A glutamate on one helix of the target, a ribbon-helix-helix domain-containing protein from Alphaproteobacteria, sat ringed by the heavy-chain loops of the starting antibody Fv.

Target: MNARPRKRSLTLKGHRTSVSLEDAFWTEFQRIAAARGSSVNDLAAEVDAARGLSSGLASAIRVFVLDEVKAGR

Starting Fv: VH: QVQLVESGPEMRKPGESLKISCKTSGYTSTYQRIAWVRQLPGKGLQWMGIIPLLINKARYHPSVQGHVTMSTDSSLTTAYLQWSSLKASDTGIYYCARIKIPGGYGIILDSWGQGTLVTVSS VL: DIQLTQSPDSLAVSLGERATINCKSSQSFDPEKYFLSVRAWYQHKSGQPPKLLFFWFPGFVSGVSDRFSGSGSGTDFTLTIDNLQAEDVALYYCQHQFEGKFNFGQGTKLEIK

A model of the two together, with the target as the first chain:
């Protein structure tokens, strides 16, 4: 898997946006969403709400994925 | 310890509105999700829906879609279940439960509220 | 949605003996999608909220007590209660979750014979 980030389209609370994420993080984010019965957009909205003003959304998604995988989730 | 405390018993007539609550307390994760599960008279447990506390957007079981609304408060510690127009068939016990994601797989309900008895009769 | 059928609907077992409750799911474990599937058992005693007994997915079983255990494969899974105690009188529900969809079985009433 190449480590290059790729643009991923999201819709958050009715507004279109995008994040640049590496395939490894994006694939894992999609898996987590599927396992929870959430859309990718809804899981991204949760991460966005949780991050507040502390980091960008792409960074928050990477940290979320890392934390979930470290917890065995 | 995580605890879920539901609002007290309710009596209503058909057609009336109702909002019941489930307050979470103790240590909770940032990504807390609450399920609502009901038990109608003579029936088993039936899930009704799931709401992430952070985004206030519920996913409903088809049997209650359009009949109930799930929401959260601004403090992100309380989940609500509400009806705009109750039916007698809504009589039952309504539980809230915390969703846990064990090992990255699935949904289990590891902590439960004490239940709210809702009685709807003329 | 996943359909779950428990058997029996009710069961009477003598103190100290073994009770077995079966659950059949419309959804099998898929080895290629096992990460999307979890099974669980819940105990519901009169006057109390339901209680998670344990959960299971391929390769992992949560902490089980000395008396409560589960097993199963494919569409079928079981709850076994050894050395039955009076405190075990309850309704028991199976749960199967797959791809964020889940249901409960109809419940099994366990009584002391």

That glutamate, E46, formed a salt bridge with HC R33 and lay against HC Y31, P52, L54 and I55. HC and LC mark the antibody's heavy and light chains, each numbered sequentially. All structures, and every verdict on whether binding rose, fell or held, were computed rather than measured.

## Design 1: HC I101->W

HC I101->W, in CDR-H3, left predicted affinity about level. Isoleucine had rested against target R36 and R73, whereas tryptophan kept only R36, and HC L54 lost contact with target E46. The starting Fv remained the current lead.

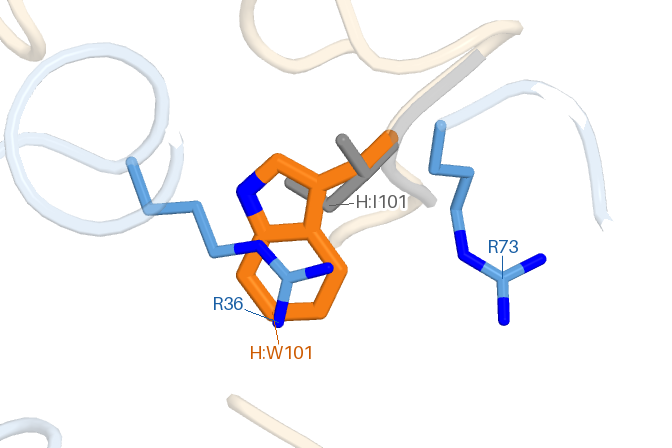
HC I101->W beside target R36 and R73, with the old side chain gray, the new one orange and target residues blue. Dashes in these pictures mark polar contacts in a single prediction; a bond that most other predictions lack is treated as absent in the text.

## Design 2: HC K57->F

With HC K57->F in CDR-H2, predicted affinity fell sharply. Lysine had formed a salt bridge with target D42, which an uncharged ring cannot do. That loss was a likely cause, although the variant could not be placed reliably on the target.

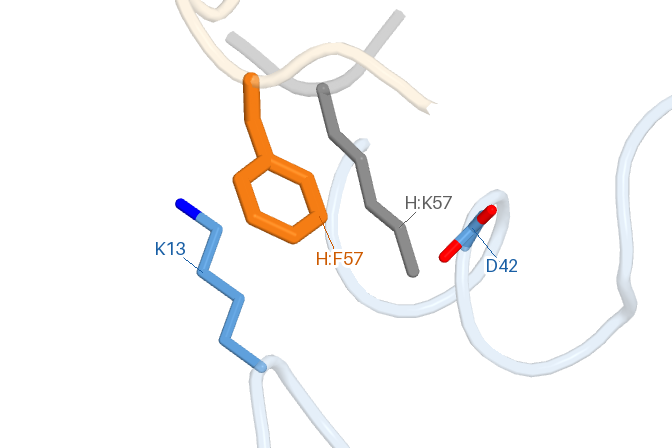
HC K57->F with target K13 and D42.

## Design 3: HC L54->A

The CDR-H2 substitution HC L54->A made the Fv far less likely to bind, by the model. Leucine had covered target E46, A49 and A50 along the helix. The new complex was uncertain, but alanine's methyl group was probably too short for that patch.

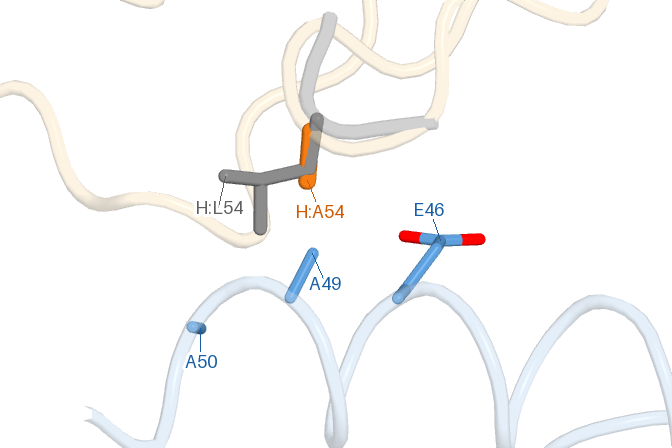
HC L54->A with target E46, A49 and A50.

## Design 4: HC G103->D

Predicted affinity fell with HC G103->D in CDR-H3. Glycine had only grazed G72 and R73 at the end of the target chain. No dependable arrangement emerged for aspartate, so the contacts did not explain the decline.

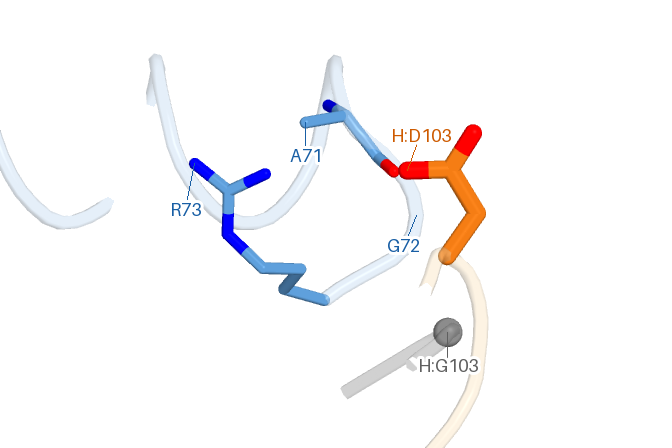
HC G103->D laid onto the earlier design's pose, with target A71, G72 and R73.

## Design 5: HC R33->K

HC R33->K, in CDR-H1, lowered predicted affinity. Arginine had paired with target E46 and hydrogen-bonded to S38, while lying against the like-charged R36. Lysine's placement was unresolved. It kept the charge, but perhaps could not span these partners as the broad guanidinium group had.

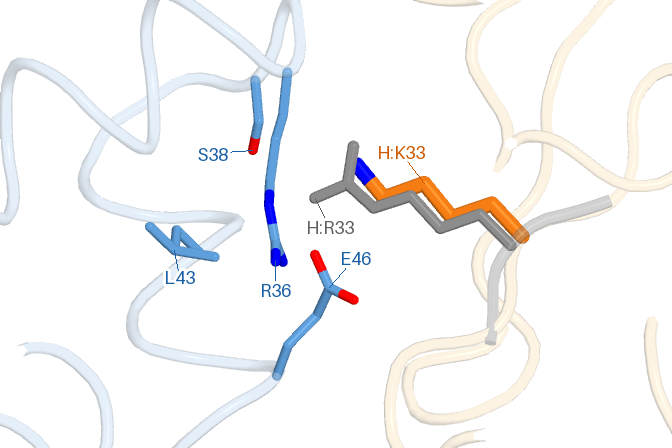
HC R33->K among target R36, S38, L43 and E46.

## Design 6: HC G103->S

By the model, HC G103->S made the Fv more likely to bind, and this design became the current lead. Serine brushed target G72 and R73 as lightly as glycine had, so no new contact accounted for the gain. A small neutral side chain may have steadied the loop without bringing in aspartate's charge.

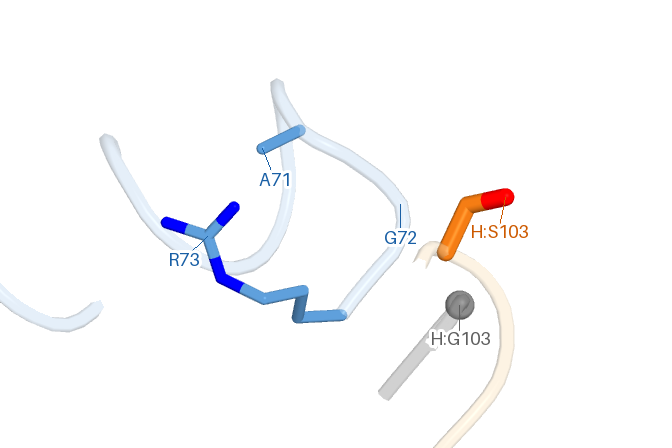
HC G103->S near target A71, G72 and R73.

## Design 7: HC I107->L

Predicted affinity rose with HC I107->L in CDR-H3, and the substitution was carried forward. Isoleucine had scarcely reached target R36, but leucine settled against it. Moving the branch one carbon outward seemed to give a better fit to the long arginine side chain.

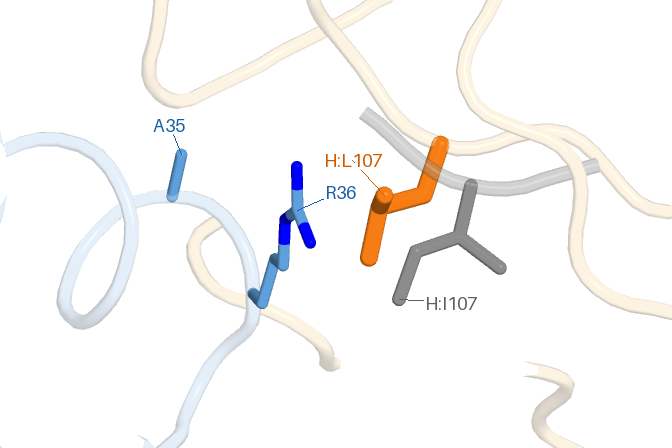
HC I107->L beside target A35 and R36.

## Design 8: HC Y31->F

HC Y31->F, in CDR-H1, made little difference to predicted affinity. Both rings lay on target E46, V47, A50 and F64, suggesting that the hydroxyl added little on this largely nonpolar surface. The current lead kept tyrosine.

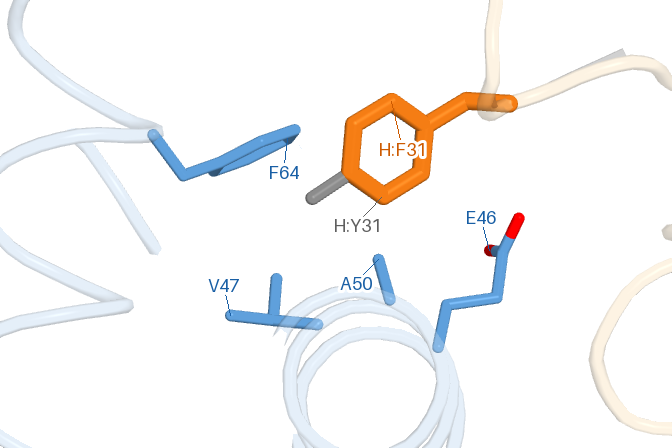
HC Y31->F with target E46, V47, A50 and F64.

## Design 9: LC F35->R

After LC F35->R in CDR-L1, the Fv was about as likely to bind as the current lead, by the model. Like phenylalanine, arginine leaned on target R31. It added a salt bridge to target E28 but also put positive charge beside R31, and these effects may have cancelled. The substitution was not kept.

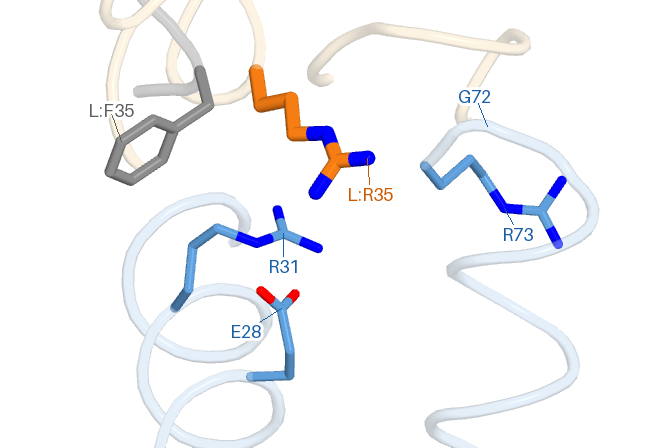
LC F35->R with target E28, R31, G72 and R73.

## Design 10: LC Q97->K

LC Q97->K, in CDR-L3, brought a steep fall in predicted affinity. Glutamine had made only glancing contact with target A35, and lysine hydrogen-bonded to that residue's backbone. However, HC I101 lost target R73, and HC G104 lost its backbone hydrogen bond to target G72. The new bond apparently came at the expense of CDR-H3's hold on the target's tail.

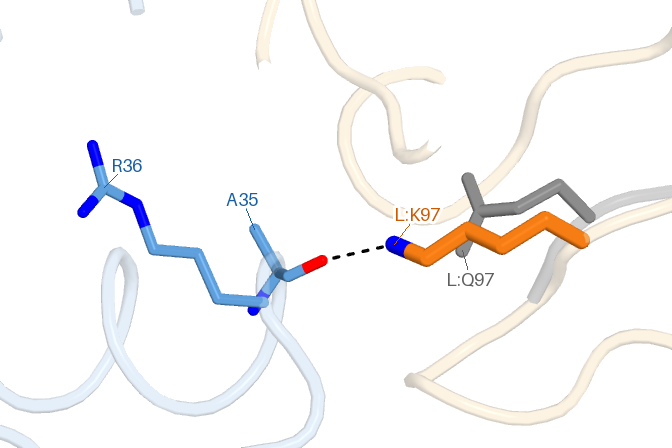
LC Q97->K beside target A35 and R36.

## Design 11: HC P52->I

HC P52->I, in CDR-H2, raised predicted affinity and joined the current lead. Isoleucine sat against target E46 as proline had, while HC R33 gained a hydrogen bond to the backbone of target R36. The benefit may therefore have been indirect, through better seating of HC R33.

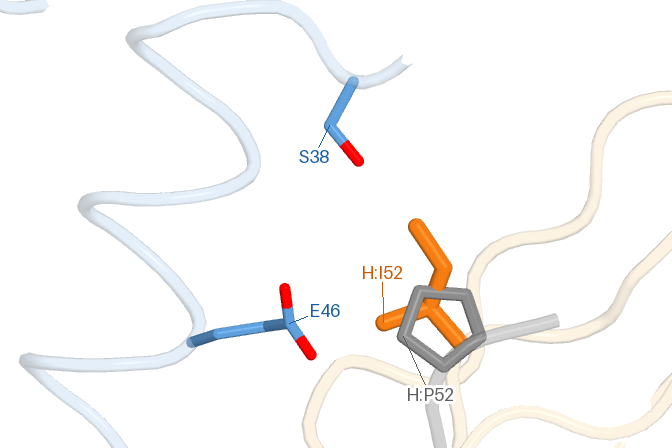
HC P52->I with target S38 and E46.

## Design 12: HC I101->P

The model rated HC I101->P far less likely to bind. Proline gave up isoleucine's contacts with target R36 and R73, and the backbone bond between HC G104 and target G72 disappeared. New contacts, from HC K100 and S103 to target R36 and from HC P102 to target A71, did not compensate. Since tryptophan had been tolerated, proline's short reach and constrained backbone probably rearranged the loop.

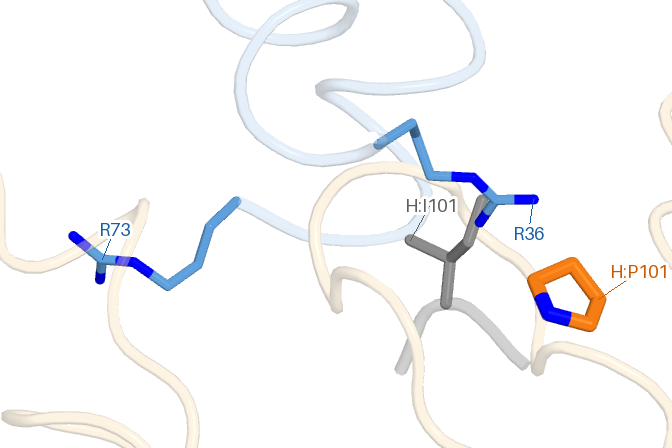
HC I101->P with target R36 and R73.

## Design 13: HC Y31->G

Predicted affinity dropped heavily with HC Y31->G. Glycine left target V47, A50 and F64 behind and hardly met E46. Elsewhere, HC R33 lost its bond to the target R36 backbone, and HC K57 no longer packed against target D42. Taken with the phenylalanine result, this pointed to the ring as the useful part of tyrosine.

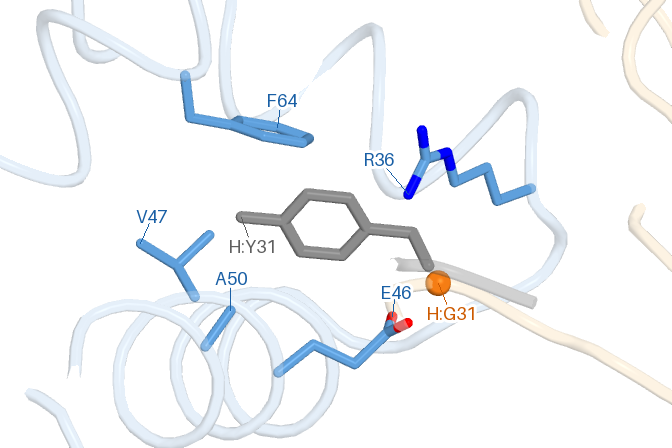
HC Y31->G with target R36, E46, V47, A50 and F64.

## Design 14: HC S29->Y

With HC S29->Y in CDR-H1, predicted affinity rose, and the design became the current lead. Serine had made no lasting contact. Tyrosine hydrogen-bonded to target R36, E68 and R73 and lay against the latter two. Its long ring and polar tip plausibly suited a charged cluster beyond serine's reach.

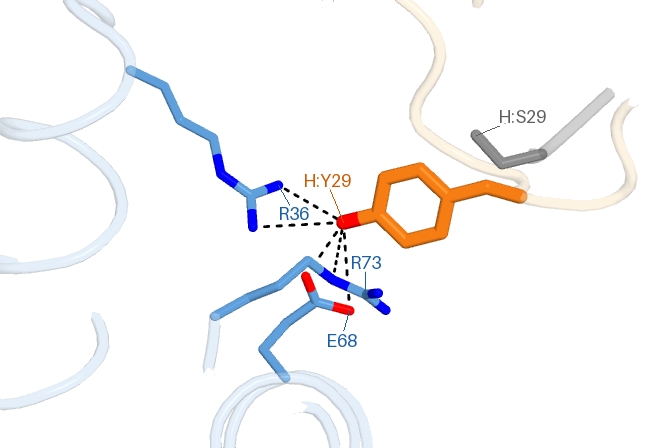
HC S29->Y with target R36, E68 and R73.

## Design 15: HC R59->I

HC R59->I, in CDR-H2, left the Fv much less likely to bind, by the model. Arginine had hydrogen-bonded to the backbone of G37 in a target loop. Isoleucine, shorter and lacking a side-chain donor, found no stable partner, which probably explained the fall.

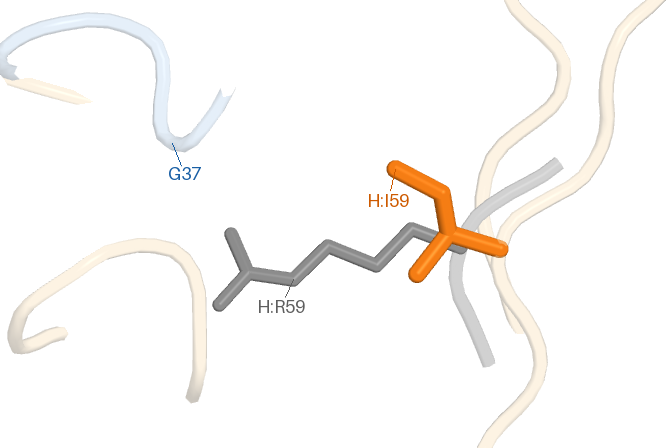
HC R59->I near target G37.

## What the predictions favored

The best overall was design 14, which carried HC S29->Y/P52->I/G103->S/I107->L and was far more likely to bind than the starting Fv, by the model.

Final Fv: VH: QVQLVESGPEMRKPGESLKISCKTSGYTYTYQRIAWVRQLPGKGLQWMGIIILLINKARYHPSVQGHVTMSTDSSLTTAYLQWSSLKASDTGIYYCARIKIPSGYGLILDSWGQGTLVTVSS VL: DIQLTQSPDSLAVSLGERATINCKSSQSFDPEKYFLSVRAWYQHKSGQPPKLLFFWFPGFVSGVSDRFSGSGSGTDFTLTIDNLQAEDVALYYCQHQFEGKFNFGQGTKLEIK

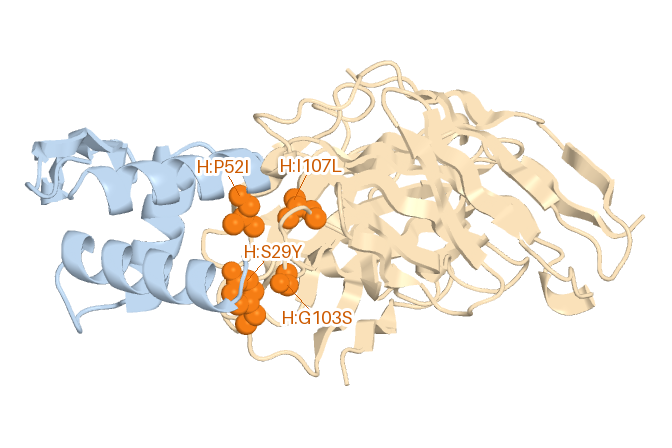
The final complex, with the target pale blue, the Fv pale orange and the side chains that differ from the start as orange spheres.

The heavy chain carried most of this confidently modelled interface, with LC F35 and L36 resting on target R31 and A34. Around target E46, the predictions favored an aromatic ring at HC 31, isoleucine over proline at HC 52 and leucine over alanine at HC 54. They also favored long, basic side chains: HC R33 for target E46 and S38, HC K57 for target D42, and HC R59 for the target G37 backbone. Near target R36 and the tail, they preferred tyrosine at HC 29, a sizeable hydrophobic residue at HC 101, serine at HC 103 and leucine at HC 107.

The predictions argued against trimming the side chains that covered the helix, or replacing those basic residues, even with lysine at HC 33. They also disfavored aspartate at HC 103, as well as proline at HC 101 and lysine at LC 97, both of which added contacts but cost CDR-H3 its backbone bond to the target's tail.